Changing a minibinder against the DsbD N-terminal domain

The target is a thiol:disulfide interchange protein DsbD N-terminal domain-containing protein from Siphonobacter.

Target sequence: MRKIFTRLVVLLASVTSLWAQESVQQLEWDYSLSKTALQPGDEVELIVRAKVEKGWSLYSSDFKADIGPQPTHFEFVSNGTYSVLGPVVPISPQTKQDKTWEMNVSYFTKQAEFRQKVRIDKLDYFFTGYITGQVCHDKKGLCVPFRQAFNFDPRNAQ

Starting binder: SPIEALRRAFERITGRGGKEPSDEEVAELLRLAEKVELTKKEWKMLRKLQRLFEKGEGRKHVIAFVYYILLKN

Modelled complex:
Amino acid sequence: MRKIFTRLVVLLASVTSLWAQESVQQLEWDYSLSKTALQPGDEVELIVRAKVEKGWSLYSSDFKADIGPQPTHFEFVSNGTYSVLGPVVPISPQTKQDKTWEMNVSYFTKQAEFRQKVRIDKLDYFFTGYITGQVCHDKKGLCVPFRQAFNFDPRNAQ
Amino acid sequence: SPIEALRRAFERITGRGGKEPSDEEVAELLRLAEKVELTKKEWKMLRKLQRLFEKGEGRKHVIAFVYYILLKN
């Protein structure tokens, strides 16, 4: 005898709607590894890229502000299959002095790349977490905050 | 509460697919930020942003400042 379907309960899980509301059209995210054929104990770089919409800028992760623009932040969710080693490293961000903030800021246009060194702890490893920050328009008076969830399984990525 | 009023306005203004806020909407954010408990350094930045806004400048900096305030609260 077949059990009752629980589709309605899954459709009522509003957490998925919250995820979609925090993503932004100005960024398209992509994930990969620096090498393949990994074993437990191996170290590799998780490569996180974003295509940045024309006319917009994404703050980098390699500056600090007391009062000011918020850098891009990475939260890696532990799941027992990998370990985070050291800080996120942005690749070739641009810099400028912002007169209003009275500081140097680092940012990307067109394409952003971040690398996180990780150790693989299990054969069935996968990466989950969140990326938070904001994108600002180069000419318009607008910044849009974002919280991008990721769930990257490189062994099952079609 | 003052922080929740600010958060509600910020989310409404920034949640429109990249539509640029009007002068009245930016002014609303500045008025609401004045009602939040701010440090002396934060007050100094708010006053700087108000002066820039009166000159037609610093609109994106107002947005980013409010985001900073909301993240710490």
């Amino acid at each position: 005898m077949r059990k009752i379907f629980t589709r309605l309960v899954v459709l009522l899980a509003s957490v998925t709607s919250l995820w979609a509301q925090e993503s932004v059209q100005q960024l398209e995210w992509d994930y990969s590894l620096s090498k393949t054929a990994l074993q437990p104990g191996d170290e590799v770089e998780l490569i996180v890229r974003a295509k940045v919409e024309k006319g917009w800028s994404l703050y980098s992760s390699d500056f600090k502000a007391d009062i000011g623009p918020q850098p891009t932040h990475f939260e890696f969710v532990s799941n027992g299959t990998y370990s985070v080693l050291g800080p996120v490293v942005p690749i070739s961000p641009q810099t400028k002095q912002d007169k209003t903030w009275e500081m140097n800021v680092s940012y990307f246009t067109k394409q952003a790349e971040f690398r996180q060194k990780v150790r693989i702890d299990k054969l069935d490893y996968f990466f989950t977490g969140y990326i938070t920050g904001q994108v600002c328009h180069d000419k318009k008076g607008l910044c849009v905050p974002f919280r991008q969830a990721f769930n990257f399984d490189p062994r099952n990525a079609q | 509460s003052p922080i929740e009023a600010l958060r509600r306005a910020f989310e409404r203004i920034t949640g429109r697919g990249g539509k640029e806020p009007s002068d009245e909407e930016v002014a609303e954010l500045l008025r609401l930020a004045e009602k939040v408990e701010l440090t002396k350094k934060e007050w100094k930045m708010l006053r700087k942003l108000q002066r820039l806004f009166e000159k037609g400048e610093g609109r994106k900096h107002v947005i980013a400042f409010v985001y900073y305030i909301l993240l710490k609260n």

All structures and binding effects here are computed predictions, not laboratory measurements.

1. Problem: Binder Ala64 touches target Trp101, and binder Tyr68 touches target Ile67 and Gln70. Are Ala64Phe and Tyr68Lys, both in helix 4, estimated to strengthen, weaken or preserve binding? Solution: They weaken it greatly, by this estimate. The mutant cannot be placed reliably on the target. Crowding at 64 or lost aromatic packing at 68 could be responsible.

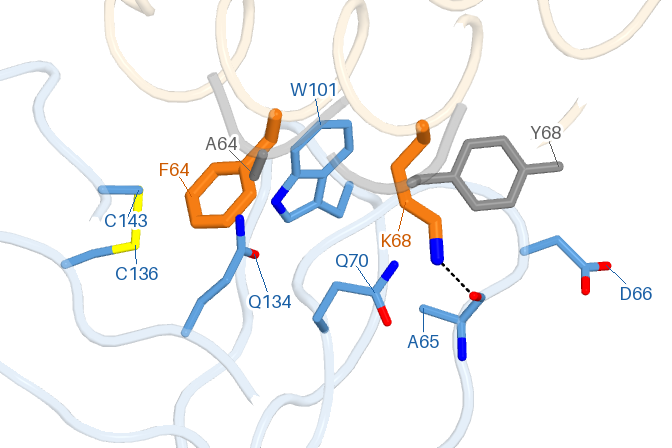
Ala64Phe and Tyr68Lys near target Gln70 and Trp101, with old side chains gray, new ones orange and target residues blue. These views use one predicted model apiece and draw its polar contacts as dashes; the text follows the consensus of the predictions, so the two can differ.

2. Problem: Binder Met45 (helix 3) and Phe65 (helix 4) both rest against target Ile67 and Trp101. Is predicted binding better with Met45Arg and Phe65Gln? Solution: No, far worse. No dependable binding arrangement emerges, probably because polar side chains suit this greasy patch poorly.

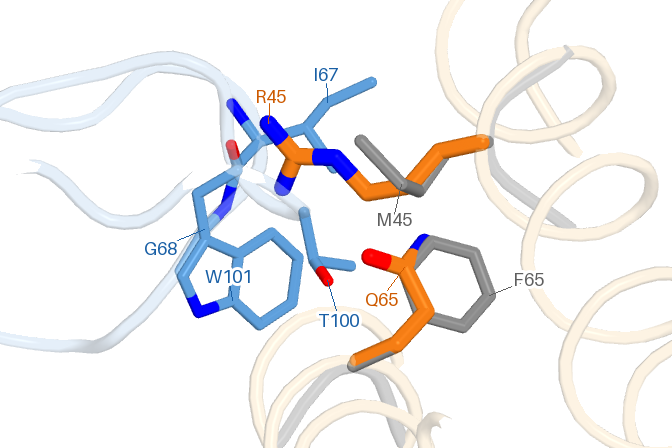
Met45Arg and Phe65Gln, laid onto the earlier design's pose, near target Ile67 and Trp101.

3. Problem: Binder Leu52 (helix 3) touches target Thr100, while binder His61 (helix 4) hydrogen-bonds to target Asp98 and touches Thr100 and Trp101. Is modelled binding impaired by Leu52Glu and His61Ala? Solution: No, it's preserved. Glu52 only grazes target Thr100 and Ala61 keeps target Trp101, suggesting that neither original side chain is essential. The start remains the running best.

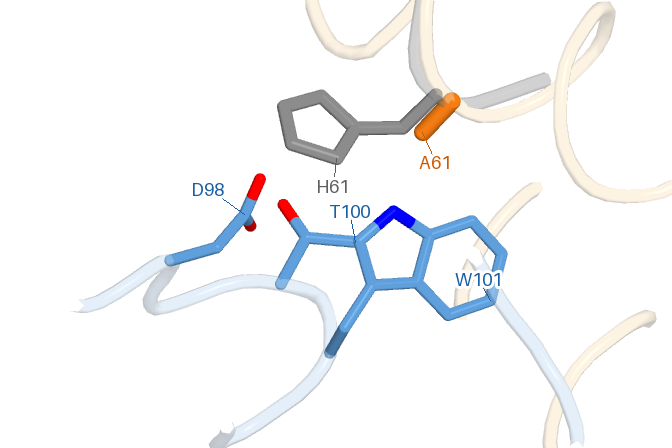
His61Ala near target Asp98, Thr100 and Trp101.

4. Problem: Binder Thr14 (helix 1) skims target Cys143, Val144 and Pro145, and binder His61 bonds to target Asp98. What happens with Thr14Trp and His61Leu? Solution: Predicted binding decreases. Trp14 reaches target Trp19, Leu142, Cys143 and Pro145, while Leu61 loses the bond. Since alanine is tolerated at 61, the bulky tryptophan may be disturbing the fit, though neither change is tested alone.

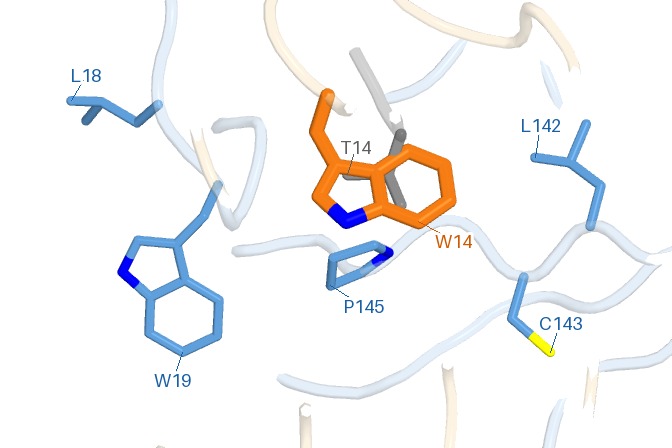
Thr14Trp near target Trp19, Leu142, Cys143 and Pro145.

5. Problem: Binder Lys48 (helix 3) forms a salt bridge with target Glu102 and hydrogen bonds with the target backbone at Lys99 and Thr100. Binder Tyr68 touches target Ile67 and Gln70. Should we expect Lys48Thr and Tyr68His to strengthen, weaken or preserve binding? Solution: They weaken it, by this estimate. Thr48 makes no lasting contact, and His68 keeps only target Ile67. Losing lysine's reach and charge plausibly contributes.

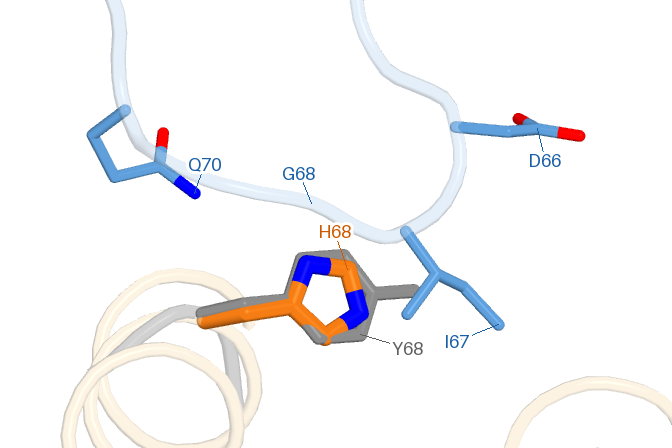
Tyr68His near target Asp66, Ile67 and Gln70.

6. Problem: Binder Lys19, in a loop, brushes target Leu142, and binder Arg47 (helix 3) has no stable target contact. Is predicted binding better with Lys19Glu and Arg47Lys? Solution: No, about the same. Both replacements stay just as peripheral, which probably explains why even a charge reversal matters little. Neither is kept.

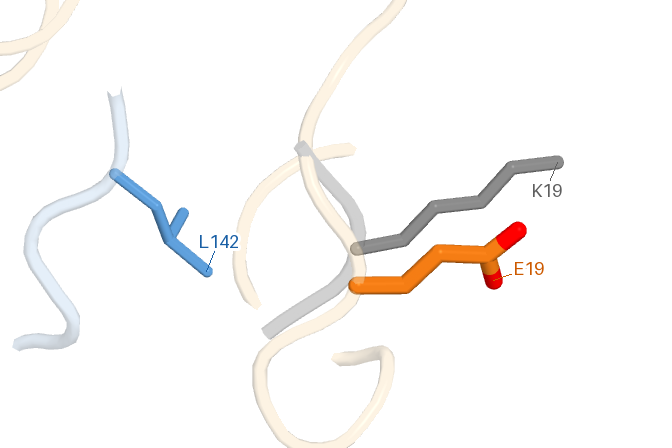
Lys19Glu near target Leu142.

7. Problem: Binder Ala64 touches only target Trp101. Is modelled binding impaired by Ala64Glu? Solution: Not at all; it's greatly enhanced, and this mutant becomes the running best. Glu64 hydrogen-bonds to target Tyr59 and Trp101 and lies against target Pro69 and Cys143. Glutamate apparently has the length to reach the tyrosine hydroxyl and tryptophan NH, and accepting their hydrogen bonds seems to outweigh repulsion from nearby target Asp98.

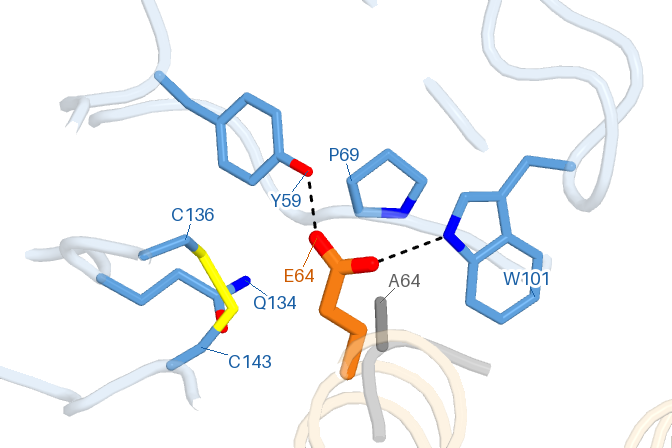
Ala64Glu near target Tyr59, Pro69, Trp101 and Cys143.

8. Problem: Binder Tyr67 (helix 4) lies across target Gln70, Gln134 and Pro145. What happens if Tyr67Thr is introduced? Solution: Predicted binding decreases. Thr67 hydrogen-bonds to target Gln134 and touches target Trp19, but these contacts seemingly cannot replace the broad surface a ring covers.

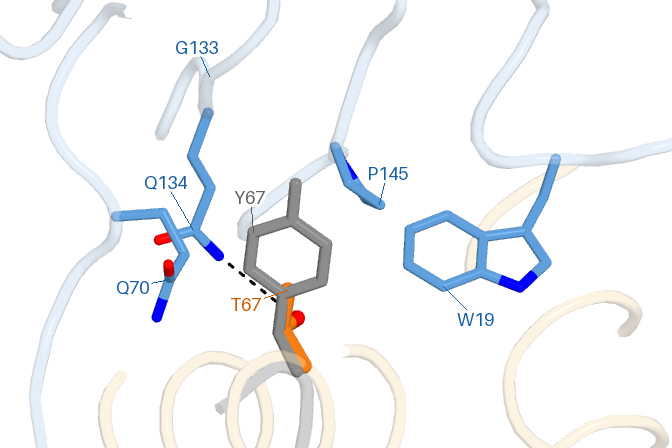
Tyr67Thr near target Trp19, Gln70, Gln134 and Pro145.

9. Problem: The backbone of binder loop residue Gly17 hydrogen-bonds to target Gln25 and Gln26. Is Gly17Leu estimated to strengthen, weaken or preserve binding? Solution: It weakens binding, by this estimate. Leu17 loses both bonds and finds no lasting partner. The loop may need a backbone shape that glycine adopts more easily.

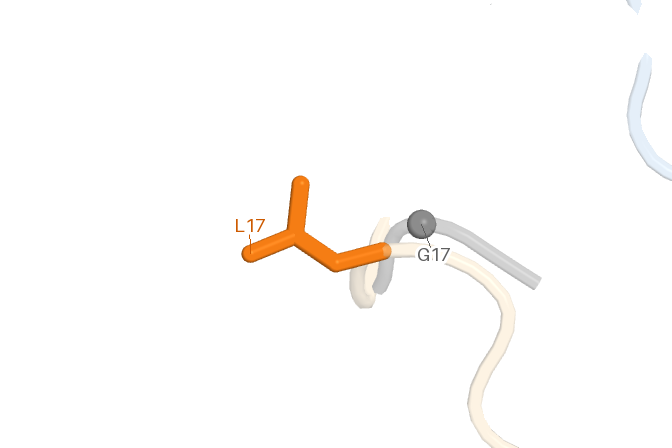
Gly17Leu, with no target residue close enough to be drawn.

10. Problem: Binder Glu4 (helix 1) makes no consistent contact with the target. Is predicted binding better with Glu4Lys? Solution: No, about the same. Lys4 finds no partner either, so charge here seems unimportant. The change is dropped.

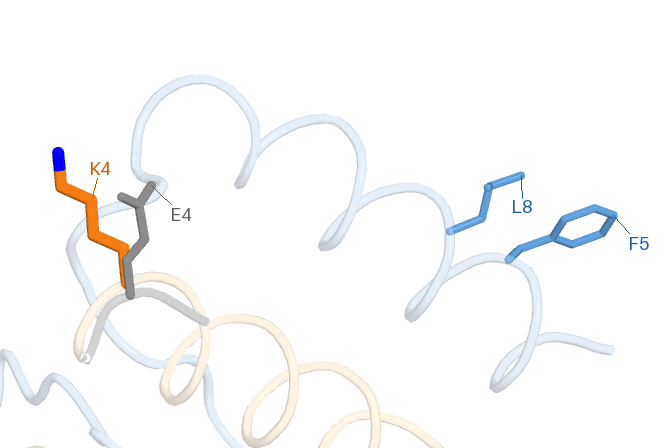
Glu4Lys with target Phe5 and Leu8.

11. Problem: In helix 4, binder Val62 has no regular target contact, while Glu64 bonds to target Tyr59 and Trp101. Is modelled binding impaired by Val62Ile and Glu64Ala? Solution: Yes, it's impaired. Ile62 stays out of the interface, and Ala64 merely touches target Trp101. Losing glutamate's hydrogen bonds and packing is the likely cause, consistent with mutant 7.

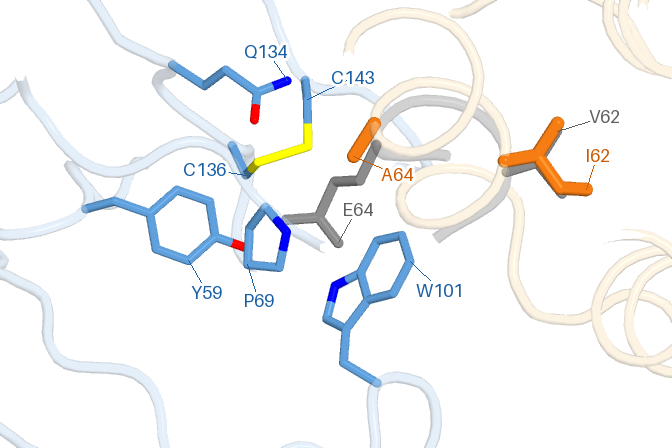
Glu64Ala and Val62Ile with target Tyr59, Pro69 and Trp101.

12. Problem: Binder His61 still bonds to target Asp98 and touches target Thr100 and Trp101. What happens with His61Ala alone? Solution: Predicted binding stays put, as does the running best. Ala61 retains target Thr100 and Trp101, so the hydrogen bond looks dispensable.

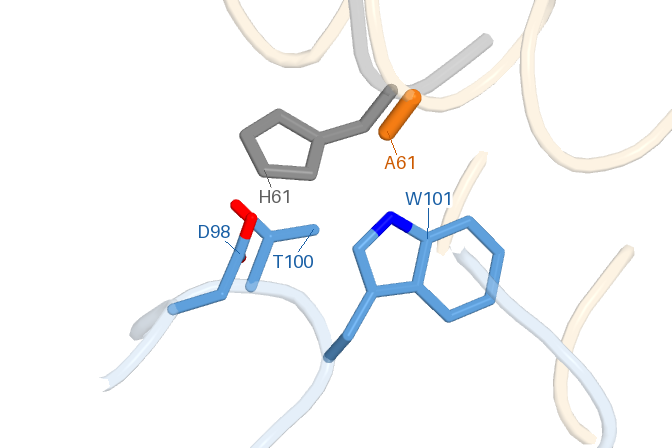
His61Ala beside target Asp98, Thr100 and Trp101.

13. Problem: Binder loop residue Gly18 makes a backbone hydrogen bond to target Lys140. Should we expect Gly18Met to strengthen, weaken or preserve binding? Solution: It weakens binding, by this estimate. Met18 trades that bond for contact with target Gln25 and Trp56. Mutant 12 loses the same bond without penalty, so altered loop shape may be the better explanation.

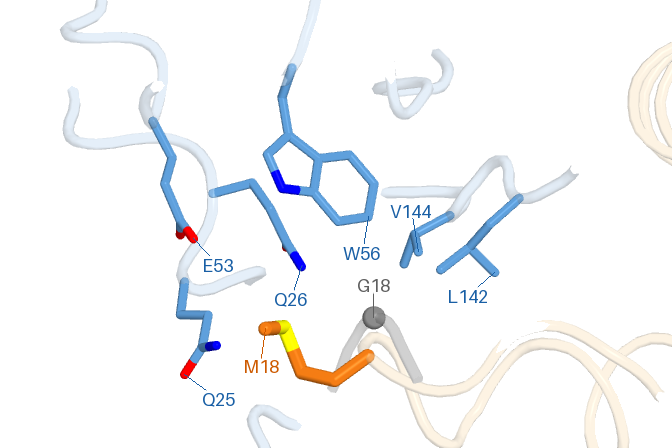
Gly18Met near target Gln25, Gln26 and Trp56.

14. Problem: In helix 4, binder His61 bonds to target Asp98, and binder Ile63 touches target Cys143. Is predicted binding better with His61Glu and Ile63Phe? Solution: Yes, better, and both join Glu64 in the running best. Phe63 spreads over target Gly141, Leu142 and Cys143, and its backbone hydrogen-bonds to target Gln134. Glu61 keeps target Thr100 and Trp101 but sits near the like charge of target Asp98. The ring's wider coverage may drive the gain, though neither change is isolated.

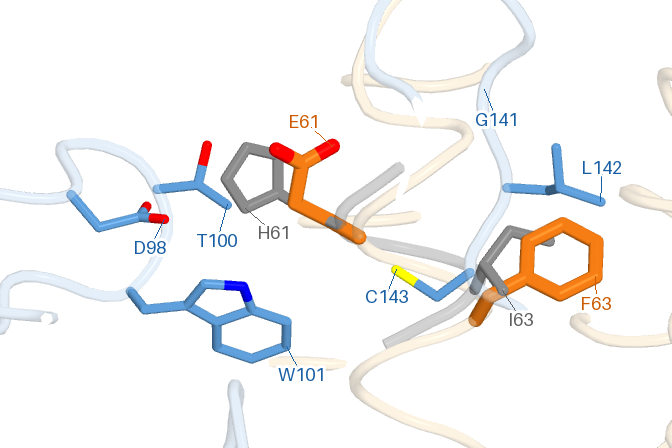
His61Glu and Ile63Phe near target Asp98, Trp101, Leu142 and Cys143.

15. Problem: Binder Met45 touches target Ile67 and Trp101, and binder Tyr68 touches target Asp66, Ile67 and Gln70. Is modelled binding impaired by Met45Ile and Tyr68Phe? Solution: No, it's preserved. Ile45 keeps both partners, and Phe68 gives up only target Gln70. Similar hydrophobic side chains appear to suffice, but neither is carried forward.

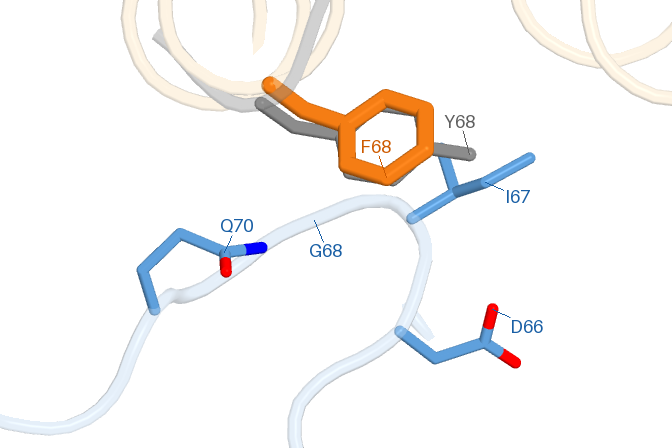
Tyr68Phe near target Asp66, Ile67 and Gln70.

16. Problem: Binder Glu11 (helix 1) just reaches target Ser17, and binder Tyr68 meets target Asp66, Ile67 and Gln70. What happens with Glu11Ile and Tyr68Phe? Solution: Predicted binding holds steady, and the running best stands. Ile11 has no persistent contact, while Phe68 again keeps target Asp66 and Ile67, suggesting that the tyrosine hydroxyl adds little.

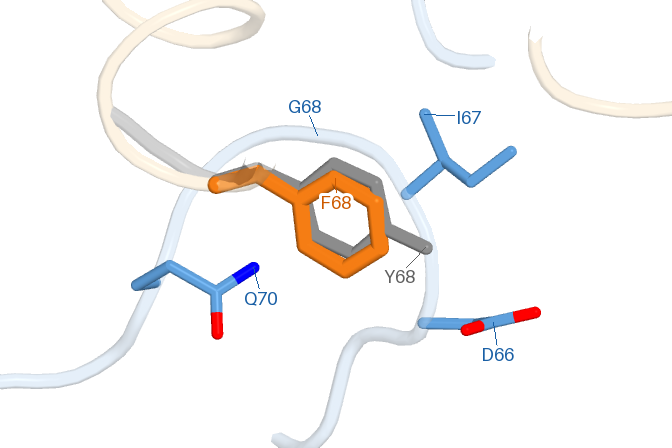
Tyr68Phe beside target Asp66, Ile67, Gly68 and Gln70.

The overall best is mutant 14, which carries His61Glu, Ile63Phe and Ala64Glu and is predicted to bind far better than the start.

Final binder: SPIEALRRAFERITGRGGKEPSDEEVAELLRLAEKVELTKKEWKMLRKLQRLFEKGEGRKEVFEFVYYILLKN

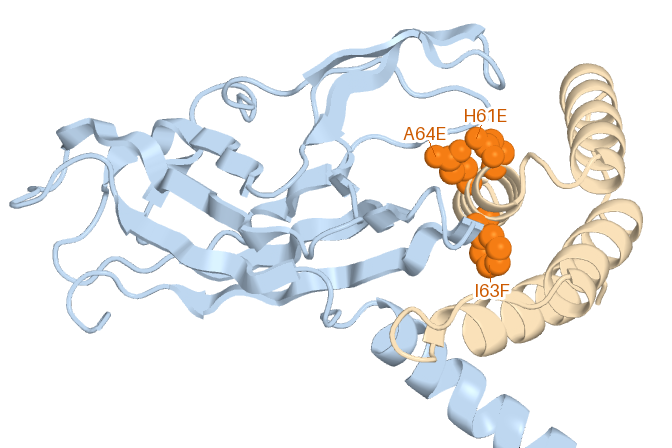
The final complex, with the target pale blue, the binder pale orange and the changed side chains as orange spheres.

What does this target want? The predictions favor an interface built on binder helix 4, above all a glutamate at 64 that hydrogen-bonds to target Tyr59 and Trp101. They also favor binder Tyr67 across target Gln134 and Pro145, and binder Phe63 over target Gly141 to Cys143, although Phe63 is tested only alongside Glu61.

Paired changes suggest keeping binder positions 45 and 65 hydrophobic against target Ile67 and Trp101, tyrosine or phenylalanine at binder 68, and binder Lys48 near target Glu102. Binder positions 4, 11, 19, 47, 52 and 61 look more forgiving. The predictions argue against putting polar groups on the hydrophobic patch, shrinking binder residues 64 or 67, and replacing the binder's loop glycines 17 and 18 with bulky side chains.